Designing a nanobody against a STAS-like domain

The target is the STAS-like domain-containing protein from Desulfovirgula thermocuniculi.

Target sequence: MRLFLGRYGPCLAGRALGREVRERIRETLAGSDRVILDFGGVEVASHGFCDEAFGKLAQEMGFSAFKRAVRFSNCSEDVAAVVRYALRERSRAVEGV

Starting nanobody, numbered sequentially along the chain: QVKLEESGGGLVQAGGSLRLSCAASGRDVSIGAAGWFRQTPGKERELVAAINGDGSRTHYADSVKGRFTISRDNAKSTVYLQMNSLKPEDTAVYYCAAKDGIWETIYWGPGTQVTVSS

All structures and binding effects described here are predicted by computation; none has been measured in a laboratory.

What happens when the binder's glycine 101, in the CDR3 loop, changes to aspartate?

Result: Predicted binding is weaker, and the starting design stays. The backbone of Gly101 hydrogen bonds to the target's Arg84, so a negative side chain might seem a natural partner. The variant cannot be placed reliably on the target, however. Perhaps the loop needs glycine's small size or flexibility.

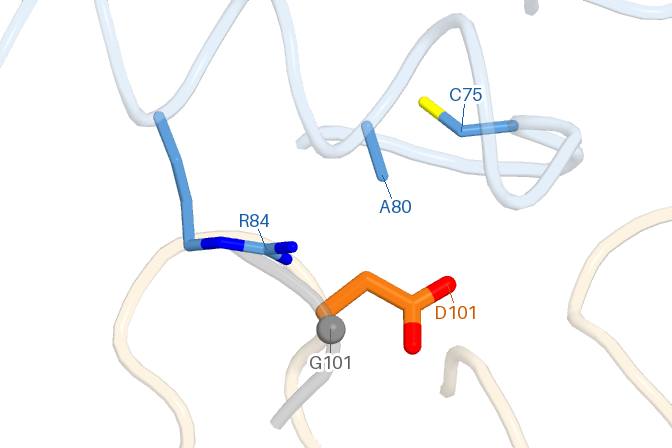
Glycine 101 to aspartate, with the old residue in gray, the new in orange, and the target's Cys75, Ala80 and Arg84 in blue. Dashes in these pictures mark polar contacts in a single prediction; the discussion ignores those that don't recur across predictions.

How does the binder fare with glycine 53 to serine, in CDR2, and isoleucine 102 to leucine, in CDR3?

Result: Computed binding goes down sharply, and neither mutation is kept. In the starting design, the Gly53 backbone hydrogen bonds to the target's Glu77, while Ile102 rests against the target's hydrophobic Phe72, Ala80 and Val83. Leucine branches differently and may fit that patch poorly, but there is no dependable model of the variant, and either mutation could be responsible.

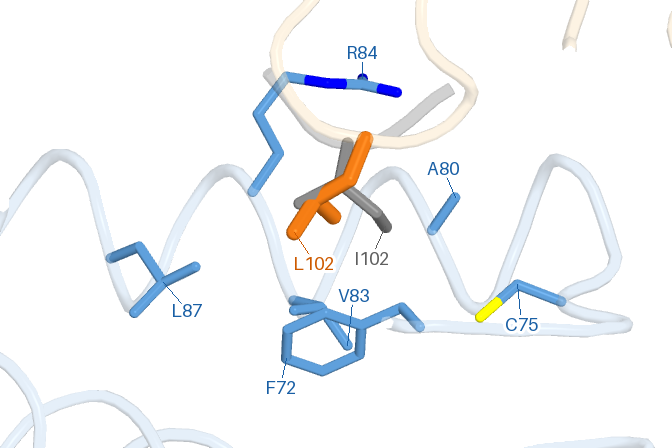
Isoleucine 102 to leucine, with target residues including Phe72, Ala80 and Val83.

What about aspartate 28 to glycine, in the binder's CDR1, combined with glycine 101 to aspartate?

Result: The pair is predicted to be very damaging and is dropped. Asp28 starts out forming a salt bridge with the target's Arg2 and touching its Ile36, and glycine has no side chain for either job. The variant's placement is uncertain, but it fares worse than Asp101 alone, which suggests that losing Asp28 adds a cost.

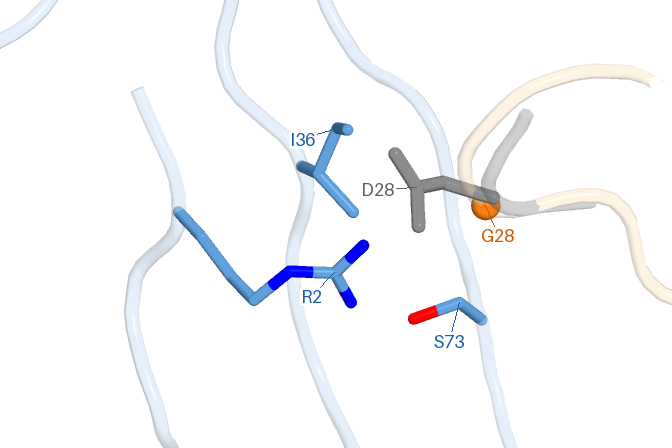
Aspartate 28 to glycine, with the target's Arg2, Ile36 and Ser73.

What follows from changing the binder's glycine 53 to alanine and threonine 105 to isoleucine?

Result: Computed binding goes down, so the starting design stands. Gly53 has its backbone bond to the target's Glu77, whereas Thr105, in CDR3, only grazes the target's Lys67. With no trustworthy arrangement for the variant, the contacts do not explain the loss.

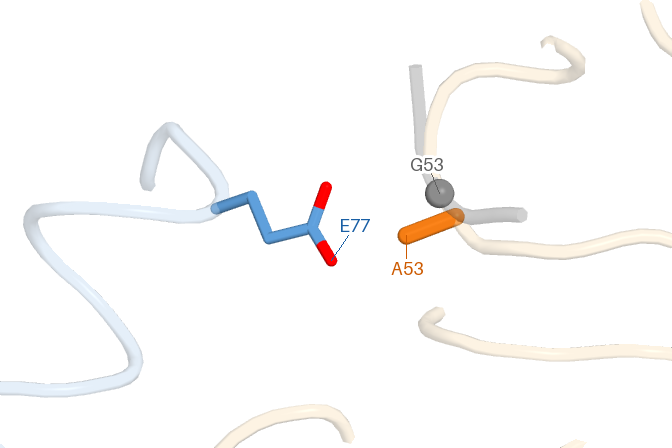
Glycine 53 to alanine, with the target's Glu77.

How does the binder respond to serine 30 to arginine, in CDR1, plus asparagine 52 to methionine, in CDR2?

Result: Predicted binding is weaker, and both are discarded. Ser30 hydrogen bonds to the target's backbone at Phe72 and Cys75, while Asn52 hardly reaches the target's Glu77. A long, charged arginine may be hard to accommodate against that backbone, though the variant has no clear placement and the methionine could also matter.

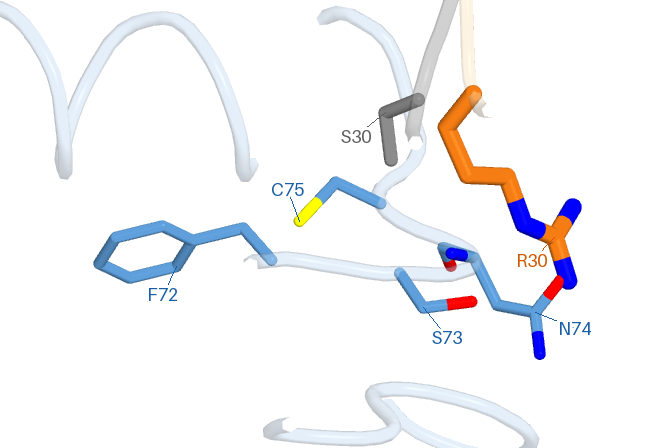
Serine 30 to arginine, overlaid on the earlier design's pose, with the target's Phe72, Ser73, Asn74 and Cys75.

What does glycine 53 to lysine do to the binder on its own?

Result: It is predicted to be damaging, and glycine stays. Lysine could in principle supplement the backbone bond to the target's Glu77 with a salt bridge, but no convincing complex emerges. An opposite charge nearby is apparently not enough.

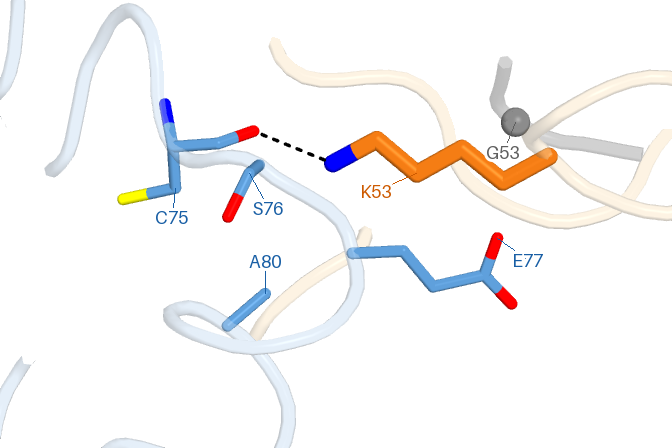
Glycine 53 to lysine, with the target's Cys75, Ser76, Glu77 and Ala80.

What if the binder takes serine 30 to asparagine and glycine 53 to glutamine?

Result: Predicted binding is stronger, making this the best design so far. Asn30 gives up serine's bonds to the target's Phe72, but hydrogen bonds to the target's backbone at Asn74 and Cys75 and lies against Cys75. Gln53 trades glycine's bond to the target's Glu77 for packing against it, and also bonds to the Cys75 backbone. Side-chain amides are good partners for exposed backbone, which may explain the gain, although neither mutation can be credited alone.

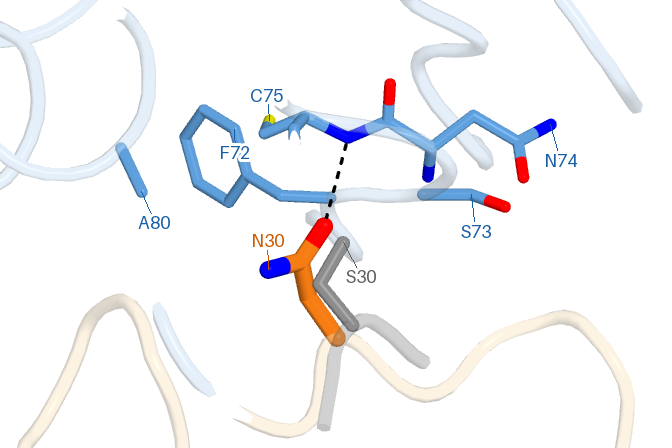
Serine 30 to asparagine, with target residues including Phe72, Asn74 and Cys75.

From there, what is the effect of the binder's asparagine 30 to tyrosine?

Result: Computed binding falls steeply, so Asn30 stays. Tyrosine lacks the amide that suits the target's backbone at Asn74 and Cys75, and its rigid ring may be too bulky here. That remains an inference, since the variant's position on the target is unresolved.

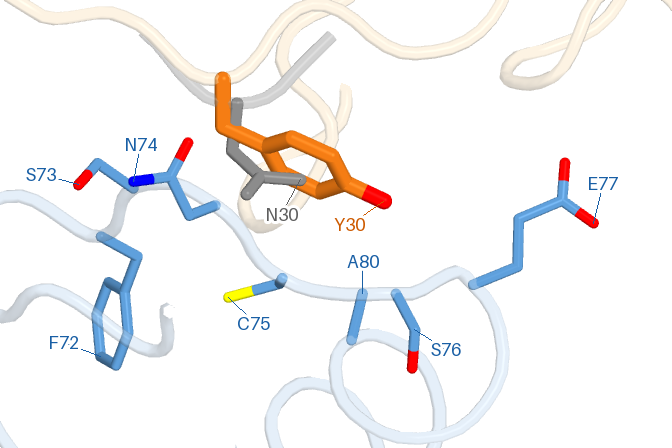
Asparagine 30 to tyrosine, with target residues including Phe72, Ser73, Asn74 and Cys75.

In the binder's CDR3, what comes of isoleucine 102 to aspartate with glutamate 104 to glutamine?

Result: Predicted binding is much weaker, and neither is carried forward. In the best design so far, Ile102 covers the target's Phe72, Ala80 and Val83, and Glu104 forms salt bridges with the target's Arg84 and Arg88. The variant yields no reliable complex. Both mutations plausibly hurt, as one brings charge to a hydrophobic patch and the other removes the charge that pairs with the arginines.

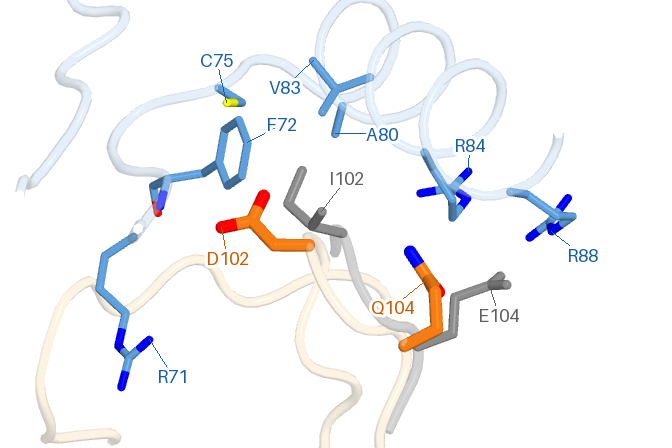
Isoleucine 102 to aspartate and glutamate 104 to glutamine, overlaid on the earlier design's pose, with target residues including Phe72, Val83, Arg84 and Arg88.

What happens with the binder's asparagine 30 to leucine and glutamine 53 to leucine?

Result: Computed binding goes up, and this variant becomes the best design so far. Leu30 rests on the target's Cys75, and Leu53 meets the target's Glu77 through both packing and a backbone hydrogen bond. The binder's Asp54 also settles against Glu77. The amides' bonds to the target's backbone are gone, as is the salt bridge from the binder's Glu104 to the target's Arg84. Nonpolar packing may outweigh these losses, partly because polar groups pay a price for leaving water.

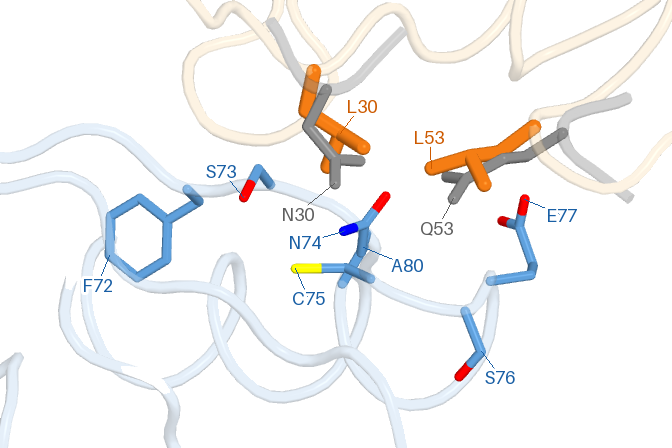
Asparagine 30 to leucine and glutamine 53 to leucine, with target residues including Cys75, Ser76 and Glu77.

How does the binder's leucine 30 to methionine compare?

Result: The mutation is predicted to be advantageous and joins the best design so far. Where leucine lies against the target's Cys75, methionine extends across Phe72 and Ser73 as well. Its flexible, unbranched chain probably follows this surface more closely. The gain comes even though the binder's Leu53 and Asp54 stop packing against the target's Glu77.

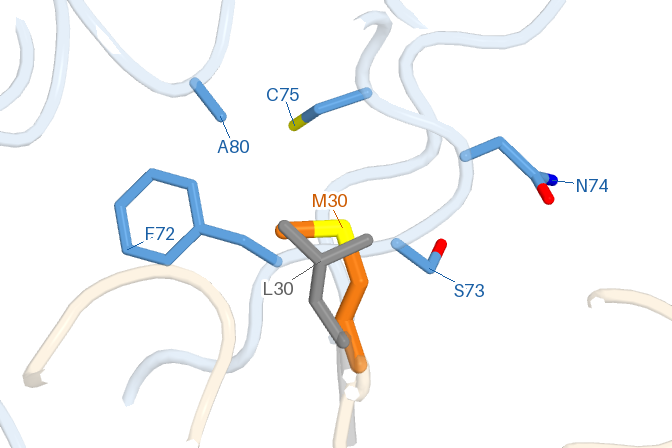
Leucine 30 to methionine, with target residues including Phe72, Ser73 and Cys75.

With Met30 in place, what does the binder's glycine 101 to leucine do?

Result: Predicted binding is far weaker, and Gly101 is retained. Leu101 keeps the backbone bond to the target's Arg84 and adds contact with its Ala80, while the binder's Leu53 again leans on the target's Glu77. These contacts do not account for the drop. Since aspartate also fares poorly here, the loop may need a shape that glycine adopts most easily.

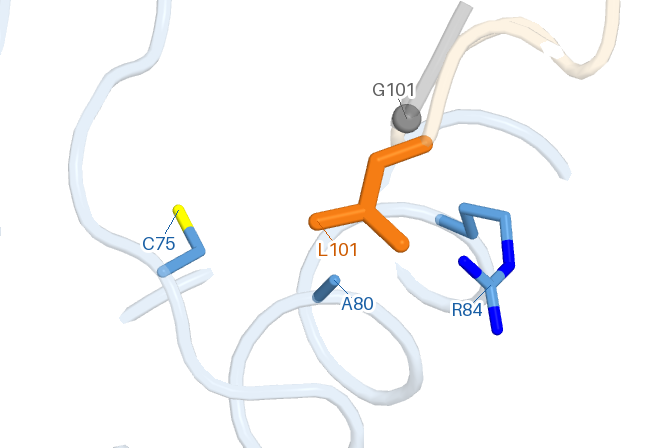
Glycine 101 to leucine, with the target's Cys75, Ala80 and Arg84.

What about the binder's methionine 30 to serine together with isoleucine 106 to valine?

Result: Computed binding goes down a long way, and both are set aside. Ser30 merely brushes the target's Phe72, losing methionine's packing from Phe72 to Cys75. Binder position 106, in CDR3, has no lasting target contact with either side chain. Lost packing is the likelier cause, though valine could act indirectly on the loop.

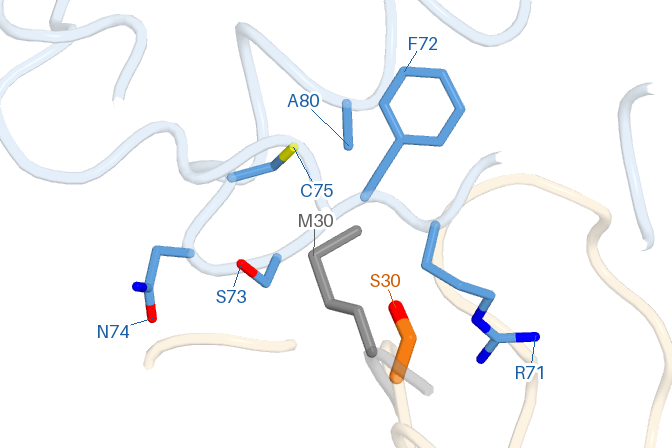
Methionine 30 to serine, with target residues including Phe72, Ser73 and Cys75.

How do aspartate 28 to asparagine and leucine 53 to valine affect the binder?

Result: Together they are predicted to be severely damaging, so neither stays. Residue 28 shifts from the target's Ile36 to its Arg71, and Val53 touches the target's Glu77 without leucine's backbone bond. New hydrogen bonds link the binder's Val29 to Arg71 and its Asp54 to Glu77. The loops may be settling less favorably, but the contacts single out neither mutation.

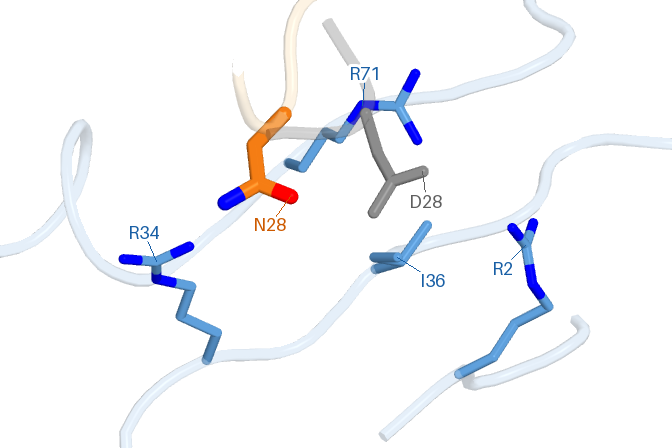
Aspartate 28 to asparagine, with the target's Arg2, Arg34, Ile36 and Arg71.

What if the binder's only mutation is leucine 53 to glutamine?

Result: Predicted binding is weaker, and Leu53 remains. Gln53 exchanges leucine's backbone bond to the target's Glu77 for packing there, and bonds to the target's Cys75 backbone. The binder's Asn52 and Asp54 also gain hydrogen bonds to Glu77. The added bonds may not repay the cost of stripping water from polar groups.

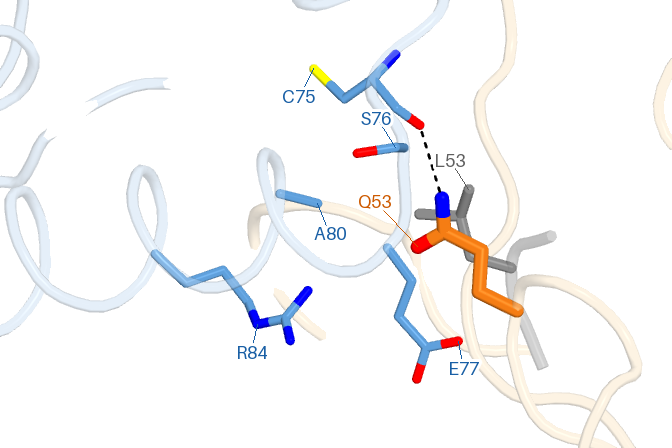
Leucine 53 to glutamine, with target residues including Cys75, Ser76 and Glu77.

What comes of the binder's methionine 30 to serine with aspartate 100 to glutamate?

Result: Computed binding drops greatly, and the variant is not kept. Ser30 only skims the target's Phe72 and Ser73. Glu100 forms a salt bridge with the target's Arg71, where Asp100 has no steady partner, and the binder's Arg27 gains one with the target's Asp33. Meanwhile the binder's Gly101, Trp103 and Glu104 lose contacts with the target's Arg84, Phe63 and Arg88, respectively. The new charge pairs seem unable to offset lost methionine packing and a disturbed CDR3.

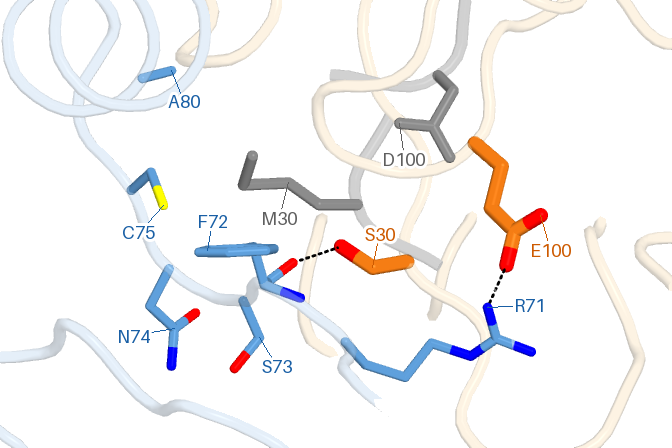
Methionine 30 to serine and aspartate 100 to glutamate, with target residues including Arg71, Phe72 and Ser73.

The best design overall differs from the start by serine 30 to methionine and glycine 53 to leucine. Its predicted binding is much stronger than the starting design's, and its interface is modelled with moderate confidence.

Final sequence: QVKLEESGGGLVQAGGSLRLSCAASGRDVMIGAAGWFRQTPGKERELVAAINLDGSRTHYADSVKGRFTISRDNAKSTVYLQMNSLKPEDTAVYYCAAKDGIWETIYWGPGTQVTVSS

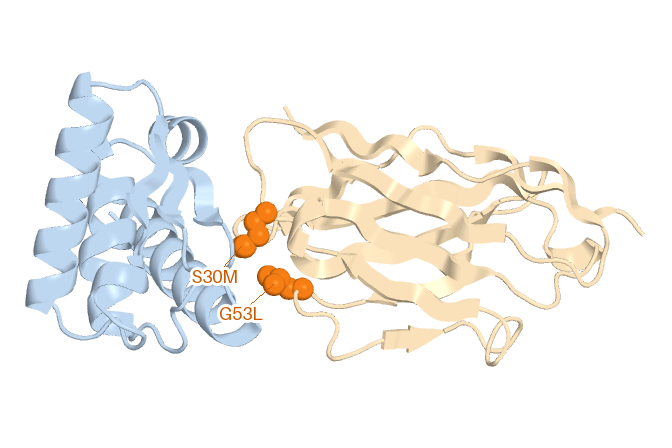
The final complex, with the target in pale blue, the binder in pale orange, and the binder's Met30 and Leu53 side chains as orange spheres.

What, then, does this target want from a binder? The predictions favor a flexible, nonpolar side chain at binder position 30, with methionine spanning the target's Phe72, Ser73 and Cys75. At binder position 53, beside the target's Glu77, they prefer leucine to glutamine. They also favor keeping the binder's Asp28 against the target's Ile36.

In CDR3, the favored design keeps Gly101 bonded to the target's Arg84, hydrophobic Ile102 on its Phe72, Ala80 and Val83, and acidic Glu104 paired with its Arg88. The binder's aromatic Trp103 covers the target's Phe63, Phe66, Lys67 and Leu87, although no variant tests it.

The predictions argue against tyrosine at binder position 30, lysine at 53, and aspartate or leucine at 101. Less directly, through paired mutations, they discourage serine or arginine at 30 and a negative charge at 102. Here, well-fitted packing appears to matter more than extra hydrogen bonds or salt bridges.